# Editing a minibinder against the thioesterase PaaI

Target, acyl-coenzyme A thioesterase PaaI from Alphaproteobacteria: MNDKKREVARQFIEAIPHSRALGMVLDAIGDGSAVISMPYDERLVGDPQTGVIHGGAVSALMDTCGGAAVMSHPSGPIGTATIDLRIDYMRPARPGDRLTARAECYHVTRSVAFVRATAHDEDDDRPVATATGAFTLDRPAEDKA

Starting binder, 69 residues: SKREEKKKLLRNVEIMYERGASFQNFMFYTLIFLLRIDDDDFMEKLTKKVVKAKTVKEILDHVREYVNQ

Structure prediction before any mutation:
């Protein structure tokens, strides 16, 4: 994604309260794929003794990234909503690290999109979490033929 | 063509409006549609207006204005 597109995405995300509150950045968007990251923020801490962020922050990032992956799919959806997202939390994210989610919409039916996602701290070799899920697809009427 | 891609953006935004998409979804999905358009000047100019919008109707009106120019 070029610098002009990154600046456009930054401006739009700042206009979206939930994404702005978490400091989300759209790092990449492809054809059914997305990469979204967020900075470490002490307000997201779930365990004050370790500084580890709450699992809910990880799930919010992965869910947003999954929806972006669906909306970027070449089938041209104009809306989506999470049906389910099953997340395996594999290890705590290292406090202080930026958290990055990567999602792929790997299959679509007429009304459902299937997504897989991972979340990593700055150790790219070891996921913090992995997820699979299903999302609704809303399509323009002409795609129903 | 760039013109056809902009018309597709407008049609998508119009359908989202008809189906009652939330402001947050409207903004986010408009971003995703906009990033596919190969026209940096259009993208930058539309962005400046859309990000100041406070309602989905304002977003729709800005998209209509810039696509129909």

The binder's second helix lies across a largely nonpolar surface formed by target V8, A9, F12, I16, A68 and M71. Its third helix follows the target's N-terminal helix past K4, V8, Q11 and F12, while its first meets target I78 and the stretch around D138.

All structures and outcomes here are computed rather than measured, so each verdict on binding is a prediction from a modeled interface. Every mutant is compared with the parent sequence, meaning the best design so far.

## 1. I15V

With I15V, is binding to the target tightened or loosened? Seemingly neither, by the prediction. In the binder's first helix, I15 touches target I78 and P140. The shorter valine keeps I78 and gives up P140, which suggests that contact matters little. The parent sequence stays.

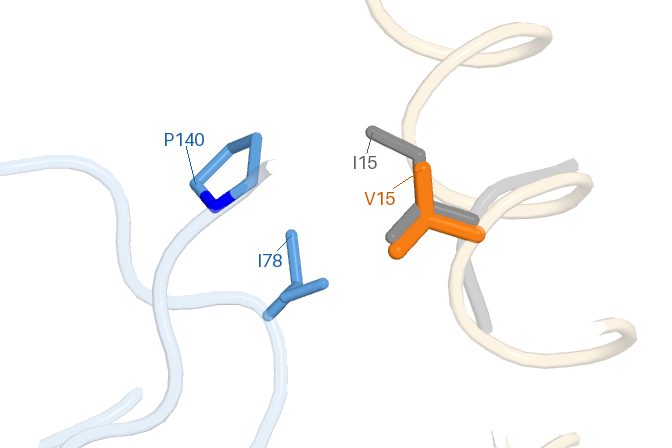
I15V beside target I78 and P140, with the old side chain gray, the new one orange and target residues blue. In every panel, a dashed line is a polar contact in that particular model; a bond that most other predictions lack is treated as absent in the text.

## 2. V51M

Does V51M hurt binding? Yes, predicted binding suffers badly. Both side chains reach from the third helix to target Q11 and F12, so the longer methionine finds no new partner, and binder M27 loses target A15. A compact residue may fit this spot better. Valine is retained.

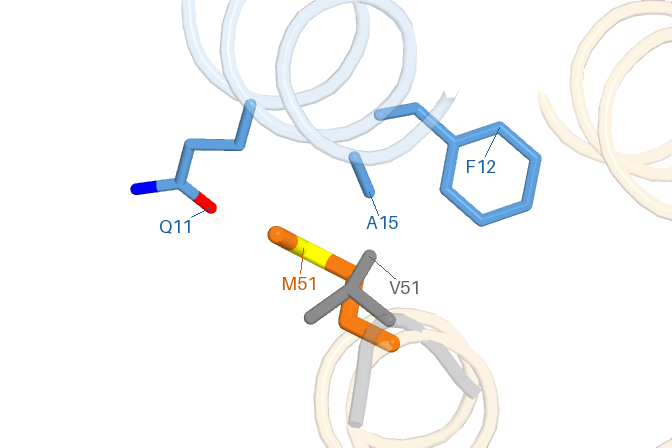
V51M with target Q11, F12 and A15.

## 3. F33Y

Will F33Y let the binder engage the target more strongly? No, less strongly in the model. F33, in the second helix, rests against target M71 and I78. Tyrosine keeps M71 and hydrogen-bonds to the backbone of target P77, but lets go of I78. The polar bond apparently fails to repay the lost nonpolar contact, and the edit is dropped.

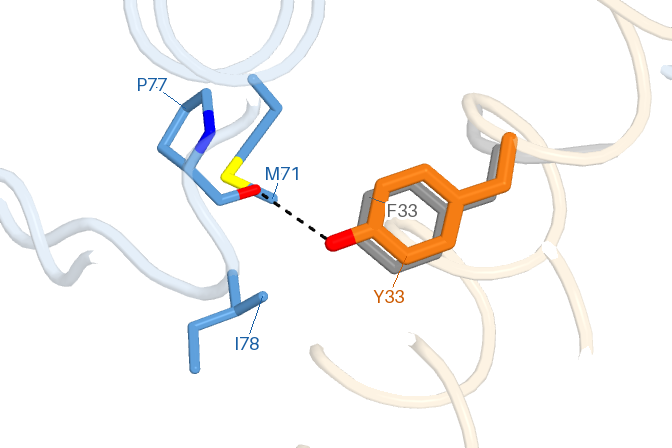
F33Y with target M71, P77 and I78.

## 4. L31R

Is L31R bad news for binding? Yes, the prediction is very bad news. L31 sits in the middle of the second helix, against target V8, A9 and F12. With arginine, the binder cannot be placed reliably, so there are no new contacts to interpret. Burying a charge in this greasy patch is probably too costly.

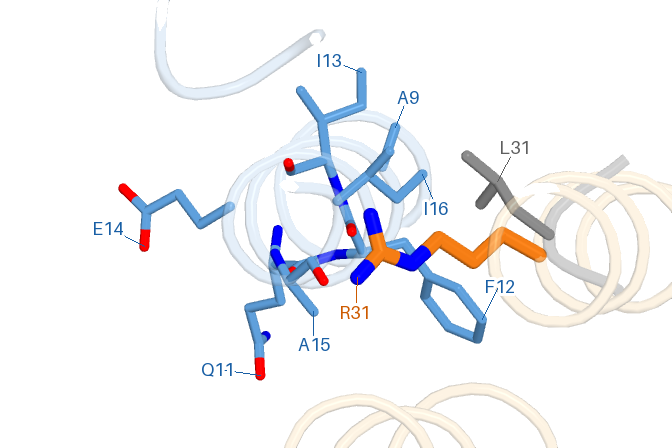
L31R laid onto the parent sequence's pose, with target residues including A9, F12, I13 and I16.

## 5. L31Y

Can L31Y be regarded as beneficial for engaging the target? No, it is predicted to be highly detrimental. Again, no dependable binding arrangement emerges. Tyrosine is uncharged, so charge alone cannot explain both results. The patch at target V8, A9 and F12 seems intolerant of side chains bulkier and more polar than leucine, which stays.

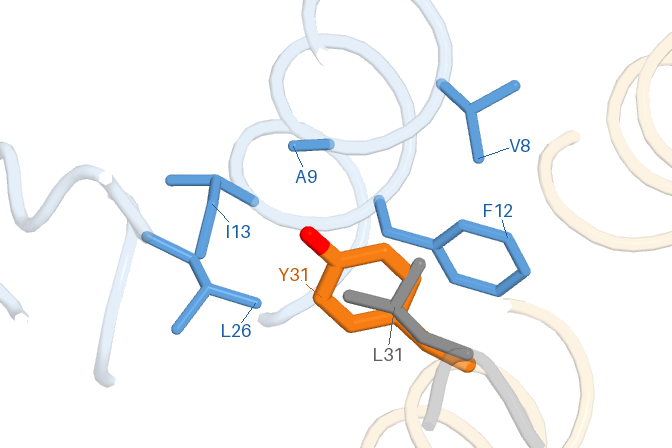
L31Y with target V8, A9, F12, I13 and L26.

## 6. L35F

With L35F, does binding tighten or loosen? It loosens, by the look of the model. Late in the second helix, L35 touches target K5 and makes a backbone hydrogen bond to it. Phenylalanine keeps these and adds target V8, A9 and I29. However, binder I15 loses target P140, and binder R19 loses target I78 and its bond to the R139 backbone. The local gain may unsettle the first helix.

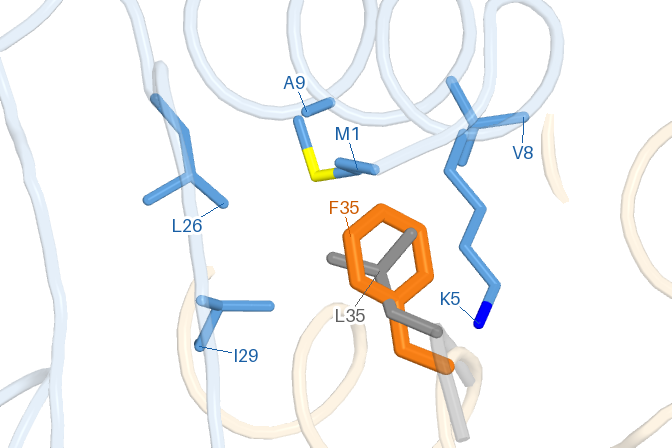
L35F with target M1, K5, V8, A9, L26 and I29.

## 7. E44R

Does E44R hurt binding? No, predicted binding is essentially unchanged. E44, in the third helix, lies against target K4 and forms a salt bridge with it. Arginine, positive like that lysine, makes no lasting target contact. The salt bridge thus seems worth little, as is common for pairs exposed to water. The edit is not kept.

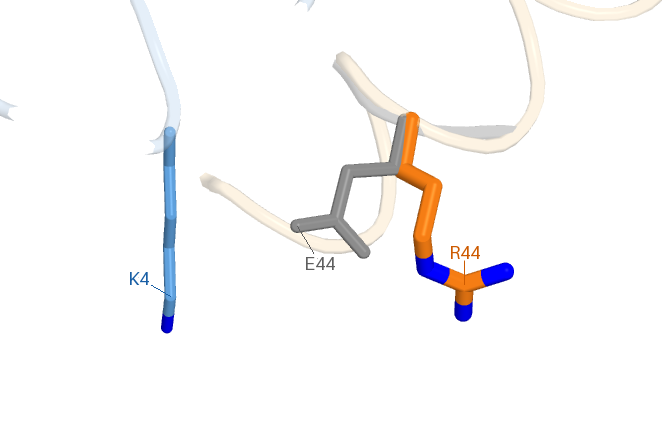
E44R with target K4.

## 8. N12F

Will N12F let the binder hold the target more strongly? No, the expected hold is far weaker. In the first helix, asparagine touches target I78, and phenylalanine adds target M71. Binder F28 and Y29 also gain contacts, but binder I15 loses target P140 and binder R19 no longer rests on target I78 and D138. The ring may disturb how this helix sits.

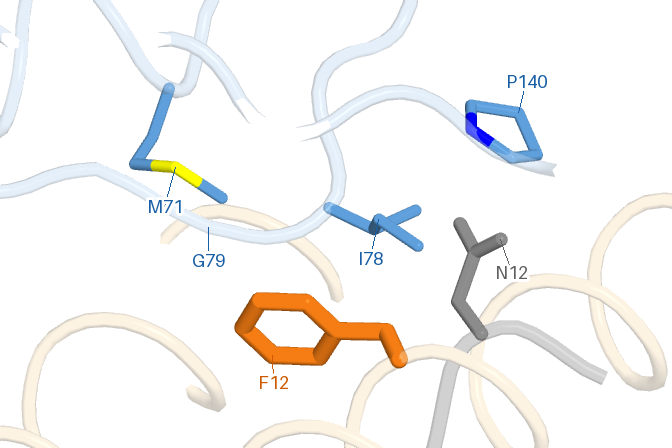
Binder N12F with target M71, I78, G79 and P140.

## 9. E5K

Might E5K be bad news for binding? It is predicted to be neither good nor bad. Neither glutamate nor lysine at this early position in the binder's first helix keeps contact with the target, which probably explains why reversing the charge matters so little. The parent sequence is unchanged.

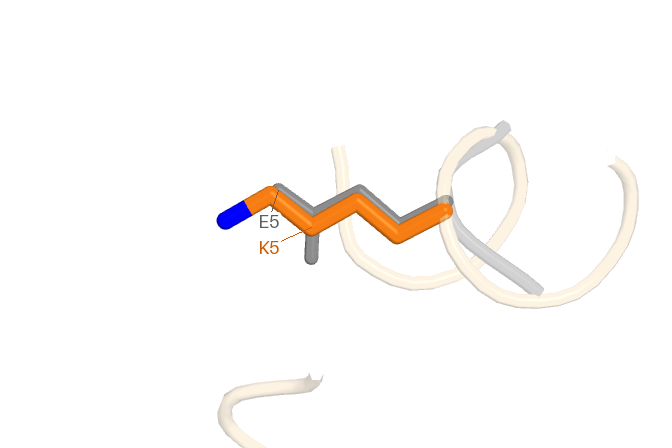
Binder E5K, with no target residue close enough to draw.

## 10. E44K

Can E44K be counted as beneficial? No, it is inconsequential for computed binding. Like arginine, lysine gives up both the contact and the salt bridge with target K4. Binder R36 also stops leaning on target S72. This supports the inference that position 44 does not need a negative charge.

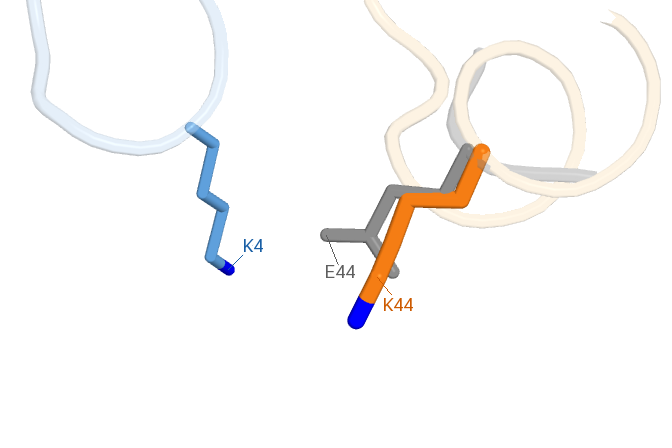
E44K with target K4.

## 11. M16Y

With M16Y, is binding tightened or loosened? Greatly loosened, according to the prediction. M16, in the first helix, only grazes target I78. Tyrosine settles against target I78 and G79, and binder Y29 gains contact with target T80. These gains do not explain the decline. The starting design remains the parent sequence.

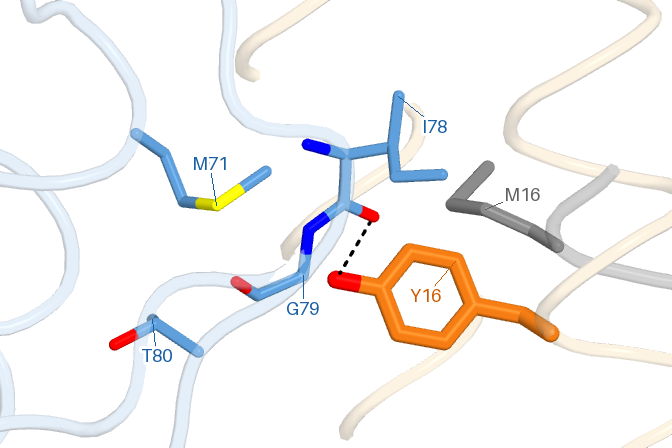
M16Y with target M71, I78, G79 and T80.

## 12. E44M

Does E44M hurt binding? No, it is predicted to help. Methionine forms no salt bridge but still lies against target K4, and binder M43 now touches K4 too. Lysine has a long hydrocarbon stem, which a flexible, uncharged neighbor may cover at less cost than glutamate. That would fit arginine and lysine, which lose the contact and bring no gain. E44M joins the parent sequence.

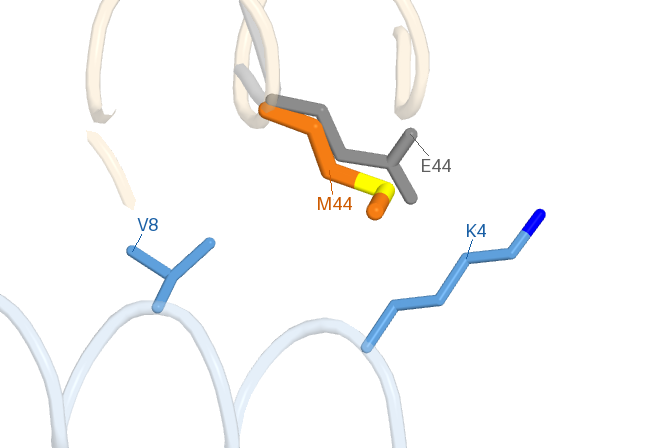
E44M with target K4 and V8.

## 13. K7Q

Will K7Q let the binder engage the target more strongly? No, it is modeled to bind about as strongly as the new parent sequence. This first-helix position has no persistent target partner before or after, so removing its charge presumably leaves the interface alone. Lysine stays.

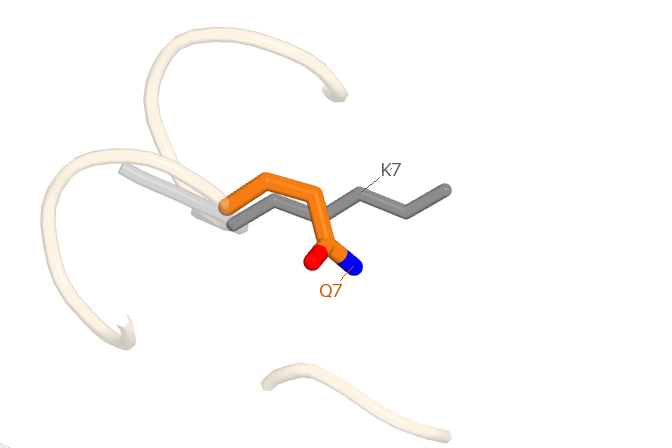
K7Q, with no target residue near enough to show.

## 14. I32F

Is I32F bad news for binding? Neither good nor bad, in the model. From the second helix, I32 touches target I29, A68, M71 and S72. Phenylalanine keeps only A68 and M71. Binder R36 gains hydrogen bonds to the backbone of target M71 and G76, while binder I15 and R19 lose contacts. Gains and losses may cancel, and the edit is not carried forward.

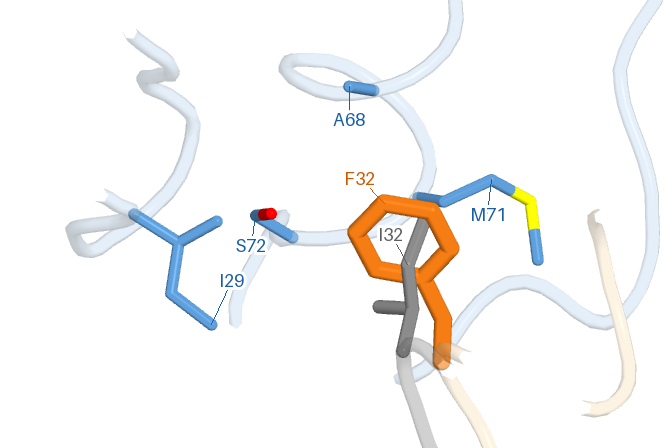
I32F with target I29, A68, M71 and S72.

## 15. L35W

Can L35W be regarded as beneficial? No, it is severely detrimental to predicted binding. Tryptophan retains target K5 and spreads over M1, V8, A9, L26 and I29. Meanwhile, binder M27 loses target F12 and I16, and binder R19 no longer rests on target D138. As with phenylalanine, a large ring here appears to gain local contact at the expense of fit elsewhere.

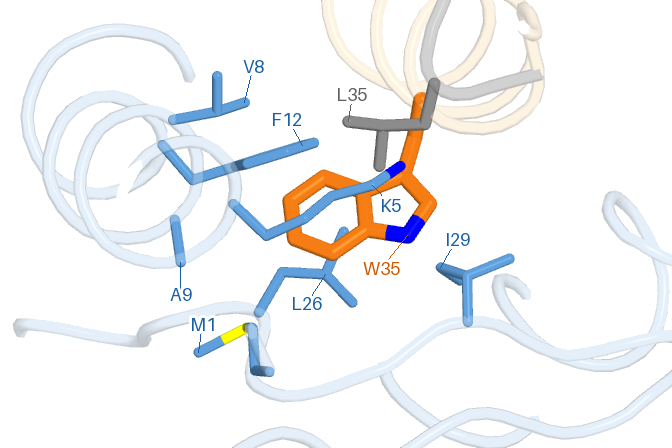
L35W with target M1, K5, V8, A9, F12, L26 and I29.

## 16. R36F

With R36F, does binding tighten or loosen? It is expected to loosen. R36, at the end of the second helix, forms a salt bridge with target D31, touches target S72 and hydrogen-bonds to its backbone. Phenylalanine merely brushes target G30 and S72, and binder I32 loses S72 as well. The missing polar interactions are a likely cause. Arginine is kept.

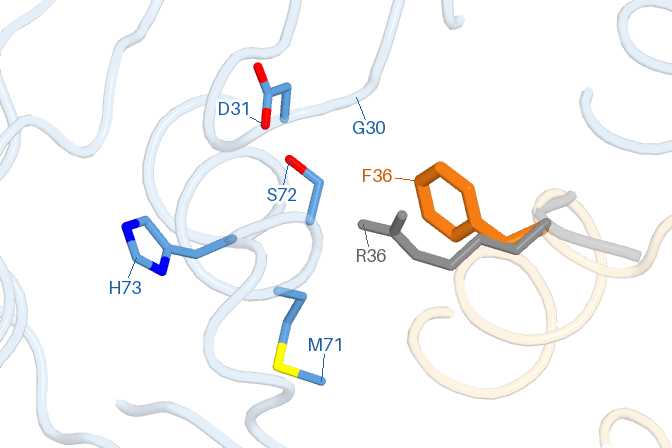
R36F with target G30, D31, M71, S72 and H73.

## 17. I32V

Does I32V hurt binding? Yes, computed binding falls sharply. Valine, a carbon shorter than isoleucine, keeps target I29, M71 and S72 but no longer reaches A68. Elsewhere, binder Y29 and V51 gain contact with target T80 and A15, respectively. Such modest changes do not account for so large a drop.

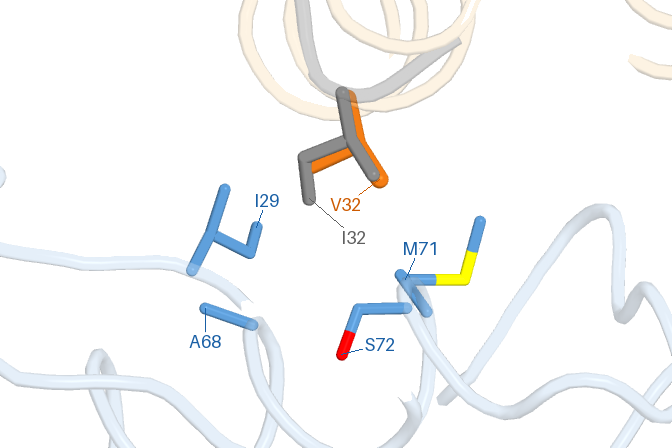
I32V with target I29, A68, M71 and S72.

## 18. D40E

Will D40E let the binder engage the target more strongly? No, about as strongly, by the prediction. In the third helix, both acids touch target K4 and form a salt bridge with it. The longer glutamate adds a hydrogen bond to target N2, but binder M44 loses K4, perhaps an even trade. The parent sequence keeps D40.

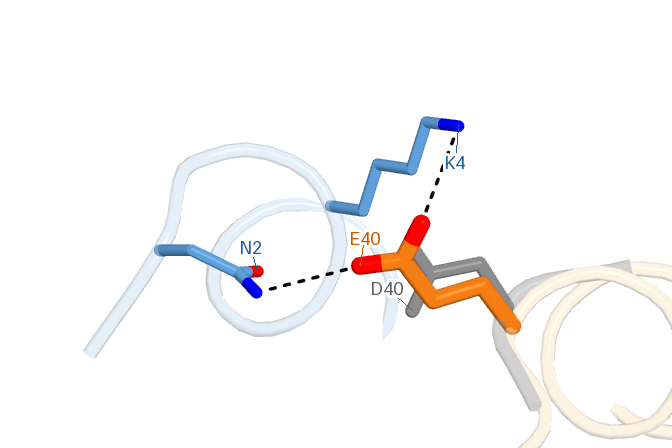
D40E with target N2 and K4.

## 19. I32E

Might I32E be bad news for binding? No, the prediction is very good news. Of isoleucine's target partners, I29, A68, M71 and S72, glutamate keeps only S72. Elsewhere, binder M16, F23 and N25 gain contact with target I78, I16 and G79, respectively, while binder I15, R19 and Q24 lose target P140, I78 and I16. The binder may settle into a better overall position, but glutamate's own contacts do not explain the gain. I32E joins the parent sequence.

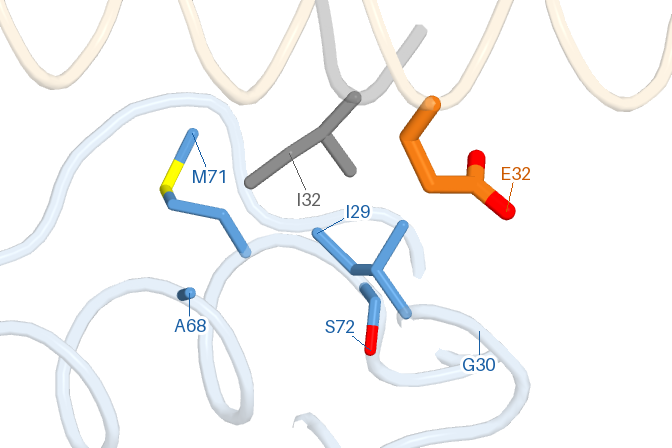
I32E with target I29, G30, A68, M71 and S72.

## The resulting design

The best design carries E44M and I32E. It is predicted to bind far better than the starting binder, and its interface is modeled with confidence.

Final binder: SKREEKKKLLRNVEIMYERGASFQNFMFYTLEFLLRIDDDDFMMKLTKKVVKAKTVKEILDHVREYVNQ

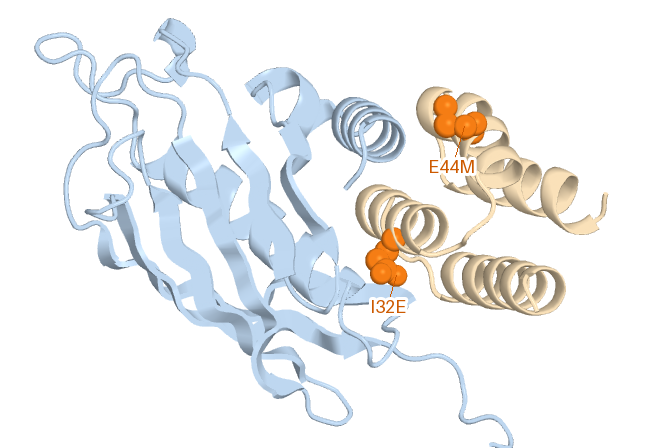
The whole final complex, with the target pale blue, the binder pale orange and the side chains that differ from the start as orange spheres.

## What this target wants from a binder

The predictions favor a nonpolar core around target F12, supplied by binder M27, T30, L31, L34, T47, V50 and V51. Of these, positions 31 and 51 are the ones tested, and they favor leucine and compact valine. Binder F28 and Y29 extend the modeled interface over target M71, while the first helix covers target I78 and pairs its R19 with target D138.

Around that core, the predictions favor methionine at binder position 44 beside target K4, phenylalanine over tyrosine at 33, and arginine over phenylalanine at 36, although the last two preferences come from before I32E and neither residue is among the final contacts. At 32, beside target S72, glutamate does best, isoleucine and phenylalanine are comparable, and valine does worst, an order that hydrophobic contact alone does not explain. The charge changes at binder positions 5 and 7 make little difference.

The models argue against arginine or tyrosine at binder position 31, methionine at 51, and aromatic rings at 12, 16 and 35. Each of those rings touches more of the target than the residue it replaces, yet predicted binding weakens, so an edit is best judged by the fit of the whole binder.